Substitutions in a nanobody directed at a KTSC domain-containing protein

The target was a KTSC domain-containing protein from Enterobacterales: MERYKNLGGTSGVVCYEIAGDAITVEFQDGSAYLYNSMKPGLRAVQQMQQLASTGRGLNSFINTRVRKNYARKLR

The starting nanobody, numbered sequentially along its chain, was: QVQLVESGGGLVQAGGSLRLSCAVSGRTFSTNAVGWFRQAPGKEREFVATIWWRRGNTLYADSVKGRFTISRDTAKNMVFLQMNSLKIEDTALYYCAVNEDKFQSGYNKPEKYDYWGQGTQVTVSS

This is the structural model for those sequences.
């Protein structure tokens, strides 16, 4: 997984992994979630991939647009 | 629910130190992060520091970096704020607060915290 840059400094996201049409996100509590074209959908995943790579706004996007609409809780 | 009780406040001279404690009780297994905030008379509630419960990562307001240290004792469900090199402008009512939603963002914002203590007064005199 790649470390989230956290350029805003206040994010609960620790790291992520981009793979095809999906992204896995790990939070400060050690939990990790898979997001894909089924949940929350391809448009949302593409936005998440862009925000993850940029290092700013991913947690805010999850908080406001995605919430619990992940495909699978991995751990 | 979650209950928070702050303690350790008091009167201290500028340049002095004080250690605040926050006892977290009730349904504590869902605790994601614990923060300290402060409010001086006539001002908005201001972020001081946050600690993420599981990993122990921390976040500090710029105004307190290098002077304050947040820590936790997971066995006792306690959070501490060690305040060194205190200044008159640190005078405020200090609150601890719990966030239970890991999908939340902006951990320096009071509205992102679900439960709050009653506060403990810190007064710094010259």
């Amino acid at each position: 997984m790649e470390r989230y840059k956290n350029l805003g400094g206040t994010s609960g996201v620790v790291c992520y992994e981009i793979a095809g049409d999906a992204i896995t996100v790990e939070f400060q509590d050690g939990s990790a979630y898979l997001y894909n074209s089924m949940k929350p959908g391809l448009r949302a995943v593409q936005q998440m991939q862009q925000l993850a790579s940029t290092g700013r706004g991913l947690n805010s996007f999850i908080n406001t647009r995605v919430r619990k609409n992940y495909a699978r809780k991995l751990r | 629910q979650v209950q928070l009780v702050e303690s350790g406040g008091g009167l201290v001279q500028a340049g002095g130190s004080l250690r605040l404690s926050c006892a977290v009780s009730g349904r504590t297994f869902s605790t994601n992060a614990v923060g300290w905030f402060r409010q001086a008379p006539g001002k908005e509630r201001e972020f001081v520091a946050t600690i993420w419960w599981r990993r122990g990562n921390t976040l500090y307001a710029d105004s307190v970096k290098g002077r304050f240290t947040i820590s936790r004792d997971t066995a006792k469900n306690m959070v501490f704020l060690q305040m060194n090199s205190l200044k008159i402008e640190d005078t405020a009512l200090y609150y601890c607060a719990v966030n239970e939603d890991k999908f939340q963002s902006g951990y320096n914002k009071p509205e992102k915290y679900d439960y709050w203590g009653q506060g403990t007064q810190v007064t710094v005199s010259s």

All structures and outcomes below were predicted by computation, and none was measured in an assay.

The first trial combined W52F in CDR2 with S105D in CDR3. W52 had rested against target G12 and Q28, and S105 against target N59. With these substitutions, the binder was predicted to grip far less well than the starting design, which remained the baseline. No reliable pose emerged. A smaller aromatic ring or the added charge could have been responsible.

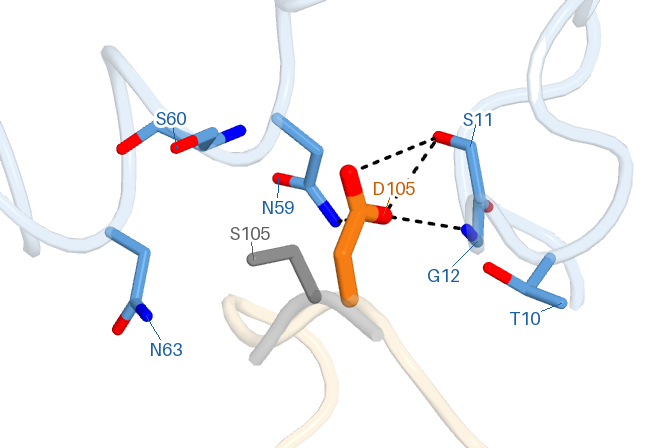
S105D near target N59, S60 and N63, with the old side chain in gray, the new one in orange and target residues in blue. Throughout, dashed lines are the polar contacts of just the one model drawn; some don't hold up in repeat predictions, and the text doesn't count them.

Trial 2 made N57S and L59V in CDR2, where N57 hydrogen-bonded to target Q28 and L59 lay against target T10. The pair hurt predicted binding and was dropped. The complex could not be modelled with confidence, but both replacements were shorter and may have fallen short of their partners.

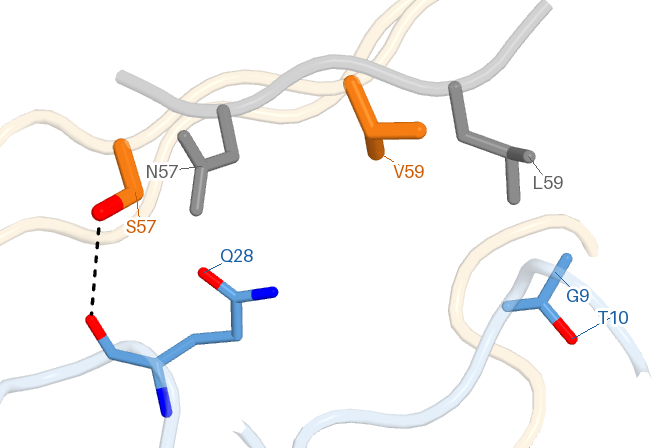
N57S and L59V with target G9, T10 and Q28.

Trial 3 introduced D101N and F103I in CDR3. D101 formed a salt bridge with target R67, while F103 nestled among target F27, Y33, I62, R67, K68 and Y70. This binder was a much weaker predicted hit than the baseline and had no dependable pose. Losing the charge pair, the ring that filled this largely hydrophobic pocket, or both was the likely cause.

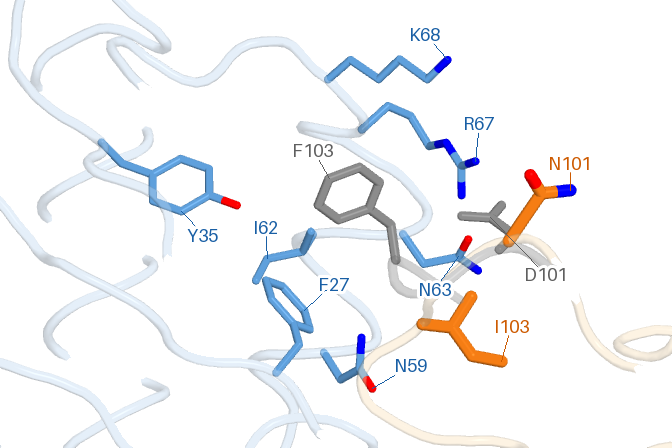
F103I and D101N, laid onto the earlier design's pose, with target F27, I62, R67 and K68.

Trial 4 paired R55L in CDR2 with K112Q in CDR3. R55 contacted target V14 and Q28, with a salt bridge to E26 and a hydrogen bond to the Q28 backbone; K112 only grazed target N63. The modelled complex suggested tighter binding, and the variant became the baseline. L55 retained contact with Q28, and Q112 had no stable partner. Binder S105 gained contact with target S60, while binder Q104 lost its hydrogen bond to target N63. The contacts did not explain the improvement, although the E26 salt bridge appeared dispensable.

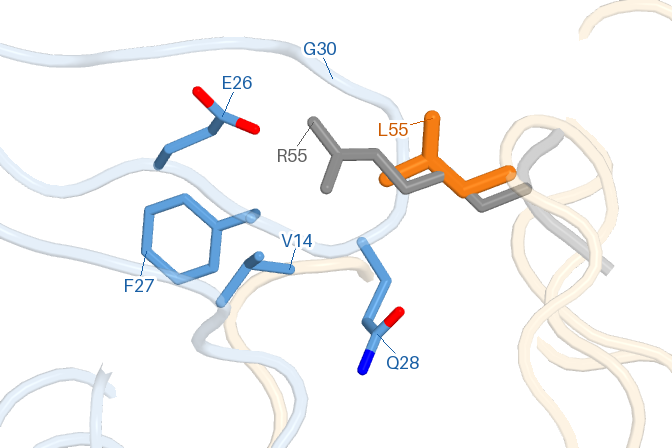
R55L with target V14, E26 and Q28.

Trial 5 tested N32V in CDR1, where the asparagine brushed target D29, and L59I, beside target T10. With both, the predicted grip was weaker, and the baseline stood. V32 made no lasting contact, I59 still met T10, and binder W52 gained contact with target S11. These small shifts offered no clear reason for the decline.

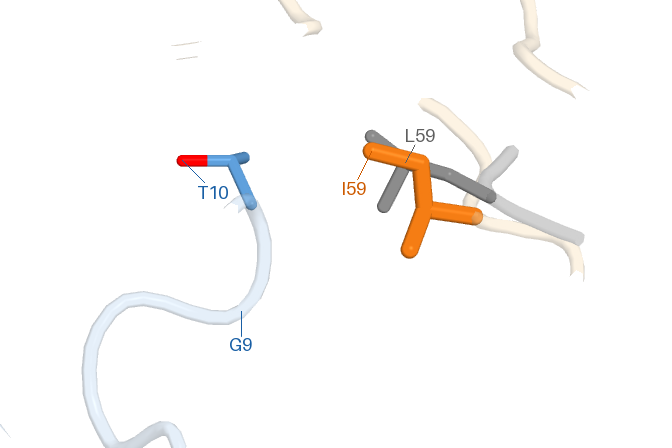
L59I with target G9 and T10.

Trial 6 combined N32Y, again near target D29, with L55M, at the leucine touching target Q28. Predicted binding was essentially unchanged, and neither was kept. Y32 reached Q28 and D29 and hydrogen-bonded to the Q28 backbone, while M55 preserved the leucine's contact. Binder K102 and Y107 gained contacts with target F27 and G12, respectively, but binder S105 left target S60, and the F103 backbone hydrogen bond moved from target N59 to R67. Gains and losses may have cancelled.

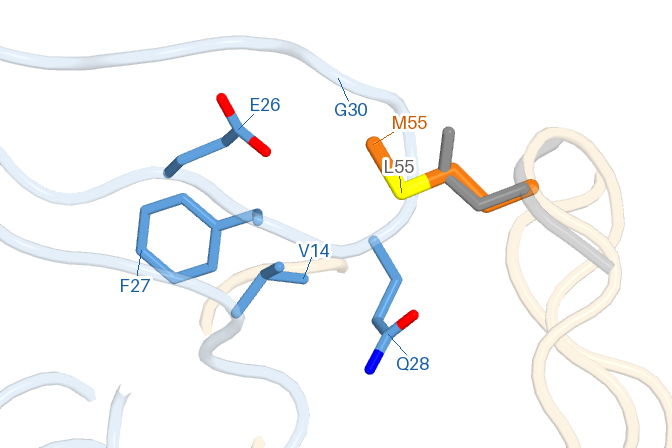
L55M with target V14, E26 and Q28.

Trial 7 made Q104K and S105D in CDR3. The Q104 backbone hydrogen-bonded to target N59, and S105 lay against N59 and S60 on the same target helix. The variant was a stronger predicted hit and became the baseline. Both positions kept their contacts. Binder K102 now met target F27, and binder Y107 gained a backbone-to-backbone hydrogen bond with target T10 and contact with G12, suggesting a better-seated loop. Since D105 was accommodated here, W52F became the likelier cause of the loss in trial 1.

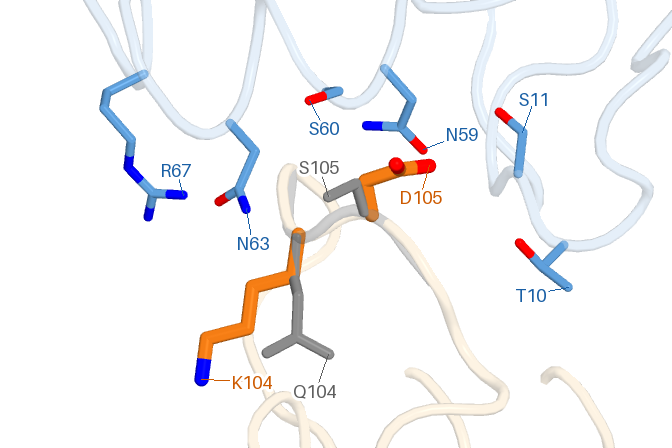
Q104K and S105D with target N59, S60, N63 and R67.

Trial 8 introduced L59N and N108R, replacing two residues that flanked target T10. The model suggested a large loosening of binding, and the variant was discarded. It gave no trustworthy pose. Asparagine may have been too polar to replace the leucine, or arginine too bulky beside this target loop.

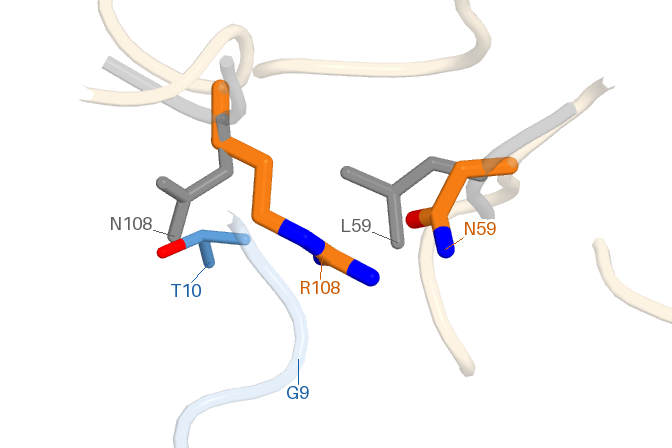
L59N and N108R with target G9 and T10.

Trial 9 paired L55V with D101S. In the baseline, L55 touched target Q28 and D29, and D101 paired with target R67. With these changes, the predicted grip was far weaker and no pose was convincing. As in trial 3, the loss accompanied removal of the D101 charge, which pointed to the salt bridge, although the shorter valine could also have contributed.

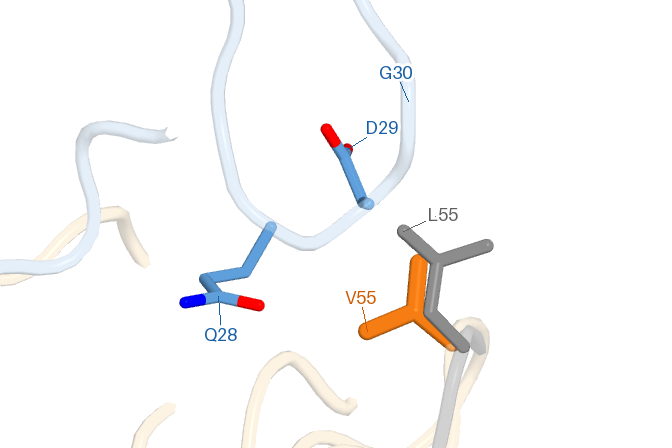
L55V, laid onto the earlier design's pose, with target Q28, D29 and G30.

Trial 10 combined W52V, at the tryptophan lying on target Q28, with K102M in CDR3. K102 contacted target F27, D29 and Y33, formed a salt bridge with D29 and hydrogen-bonded to S31 and Y33, despite the like charge of target K73 nearby. The pair severely harmed predicted binding and left the pose uncertain. Methionine lacks the amino group that made those polar bonds, and valine offers little of tryptophan's surface, so either loss may have mattered.

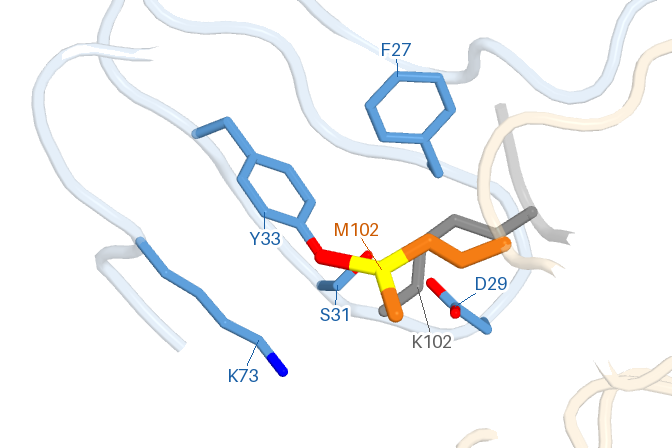
K102M with target F27, D29, S31, Y33 and K73.

Trial 11 made K102G, at the lysine anchored to target D29, and K104N, at the residue whose backbone bonded to target N59. This binder was a far weaker predicted hit and could not be placed reliably. Asparagine could in principle keep a backbone bond, so removal of the K102 side chain, with the added flexibility of glycine, seemed the likelier cause.

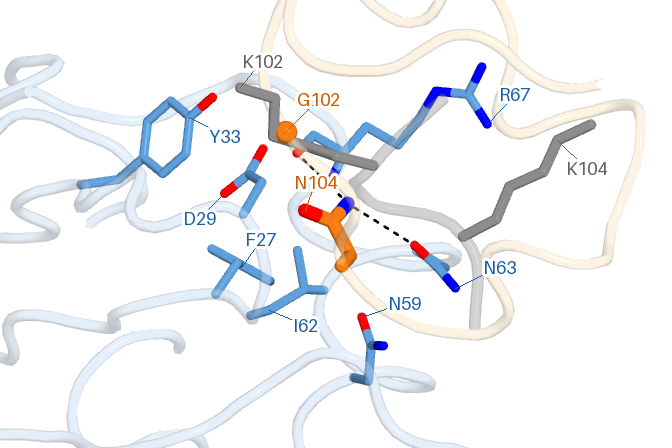
K102G and K104N with target F27, D29, Y33 and N59.

Trial 12 tested L59Y and Y107H. L59 touched target T10, while Y107 bonded to it through the backbone and rested on target G12. The modelled complex suggested much looser binding, and the baseline was retained. Y59 reached both G9 and T10. H107 hydrogen-bonded to the T10 backbone, but the backbone-to-backbone pairing and G12 contact were gone. The fit of CDR3 against this target loop may have suffered from the smaller ring or from crowding by Y59.

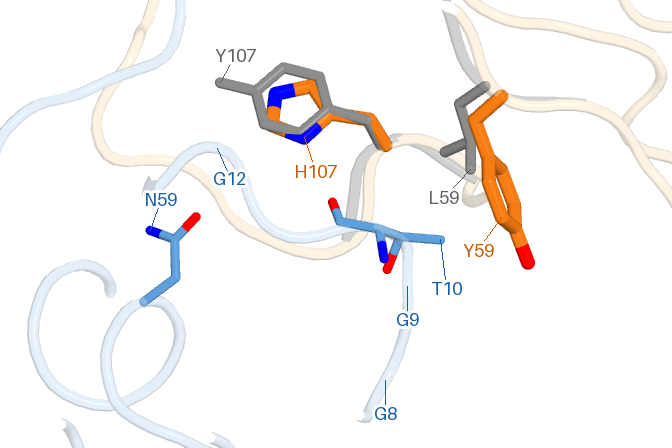
Y107H and L59Y with target G9, T10 and G12.

Trial 13 introduced L55Q and L59Q, at leucines that met target Q28 and D29, and target T10, respectively. With two glutamines, the binder was predicted to grip far less well and had no credible pose. Polar amides probably substituted poorly for nonpolar contact at one or both sites.

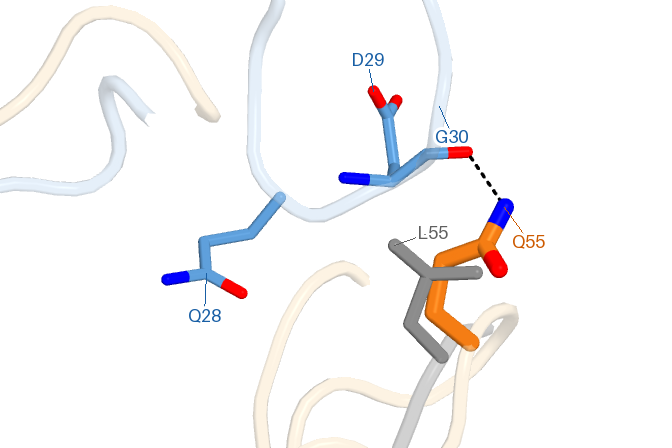
L55Q with target Q28, D29 and G30.

Trial 14 paired the reversion L55R, beside target Q28 and D29, with K102P, at the lysine bonded to target D29, S31 and Y33. The combination hurt predicted binding and was not kept. R55 recovered its original contacts, including the salt bridge to target E26, whereas P102 merely touched D29. The lost lysine bonds probably drove the decline. The restored arginine may have made it milder than in the other K102 trials, though this was not isolated.

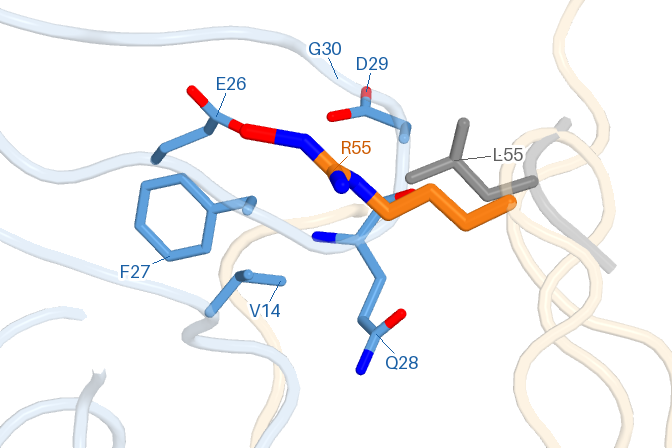
L55R with target V14, E26, Q28 and D29.

Trial 15 combined L55P, at the leucine on target Q28 and D29, with F103L, in the pocket lined by target F27, Y33 and I62. The variant was a much weaker predicted hit, without a reliable pose. Leucine, like isoleucine earlier, may have filled the pocket poorly, while proline may have distorted CDR2.

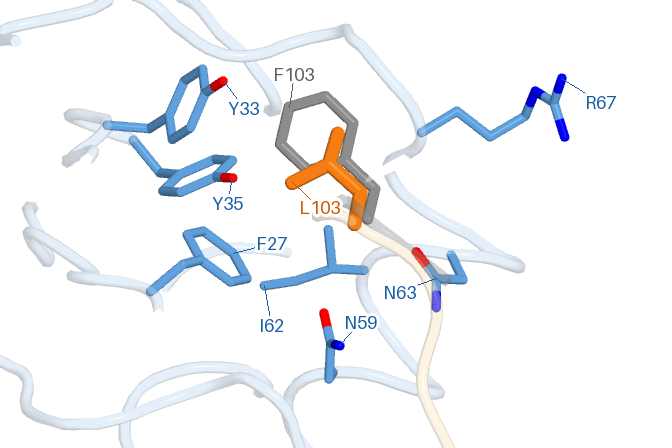
F103L with target F27, Y33, I62 and R67.

Trial 16 made F103S in the same pocket and D105Q, at the aspartate against target N59 and S60. The model suggested greatly loosened binding and yielded no secure pose. A small, polar serine would leave the pocket mostly empty, a plausible cause whatever the glutamine contributed.

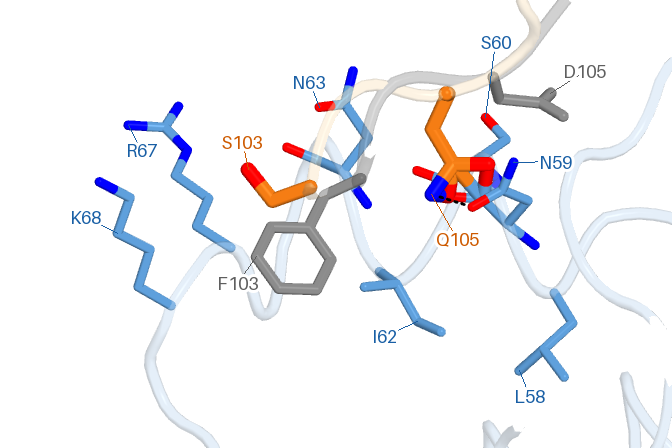
F103S and D105Q with target N59, S60, I62 and R67.

Trial 17 introduced R54H in CDR2 and G106N in CDR3. R54 lay against target D29 and hydrogen-bonded to its backbone, while G106 scarcely reached target T10. With these substitutions, the predicted grip improved, and both were carried forward. H54 kept the D29 contact without the hydrogen bond. N106 made a backbone-to-backbone hydrogen bond and a further hydrogen bond with T10, and binder D105 gained one to the backbone of target S60. Firmer attachment of CDR3 plausibly explained the gain, although the two substitutions were not separated.

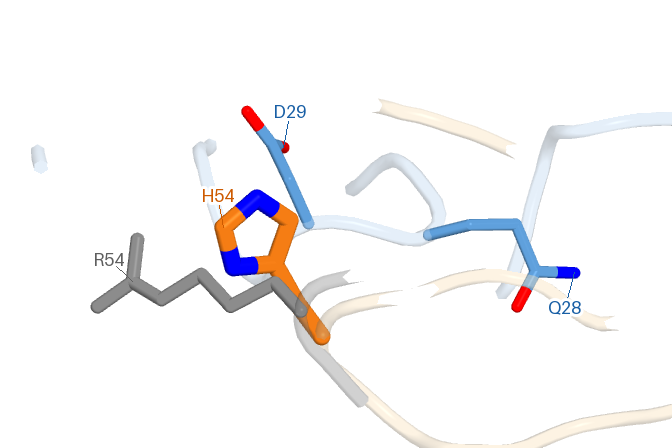
R54H with target Q28 and D29.

The best design overall carried R54H, R55L, Q104K, S105D, G106N and K112Q. Its modelled interface was confident, and its predicted binding was far better than that of the starting nanobody.

Its sequence was: QVQLVESGGGLVQAGGSLRLSCAVSGRTFSTNAVGWFRQAPGKEREFVATIWWHLGNTLYADSVKGRFTISRDTAKNMVFLQMNSLKIEDTALYYCAVNEDKFKDNYNKPEQYDYWGQGTQVTVSS

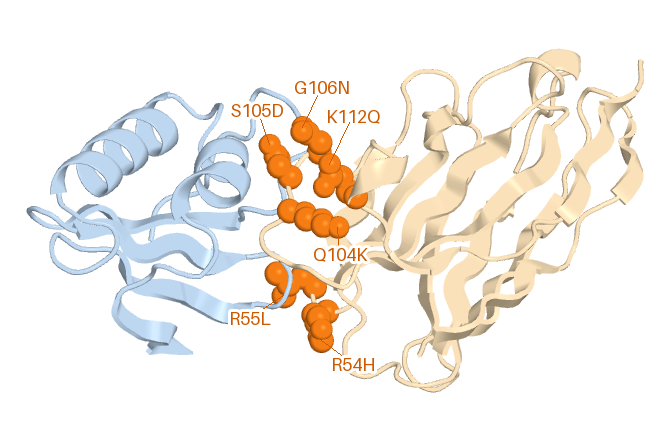
The final complex, with the target in pale blue, the binder in pale orange and side chains differing from the start as orange spheres.

Because every trial changed two residues, the preferences of this target remained inferences. The predictions favored an interface centred on CDR3: an acidic residue at binder position 101 facing target R67, a lysine at 102 bonding to target D29, S31 and Y33, and an aromatic F103 filling the pocket of target F27, Y33, I62, R67 and K68. Further along, they favored K104 and D105 against the target helix at N59 and S60, and hydrogen bonding from N106 and Y107 to target T10, with N108 alongside.

In CDR2, the predictions favored the broad ring of W52 and the amide of N57 at target Q28, leucine or possibly methionine at 55, and leucine at 59 against target T10. Arginine was not needed at 54 or 55. They disfavored neutralizing D101, replacing K102, shrinking W52 or F103, and every pair that altered L59. Extra contacts alone did not ensure better predicted binding; the gains came with the D101, K102 and F103 core intact and the surrounding residues adjusted.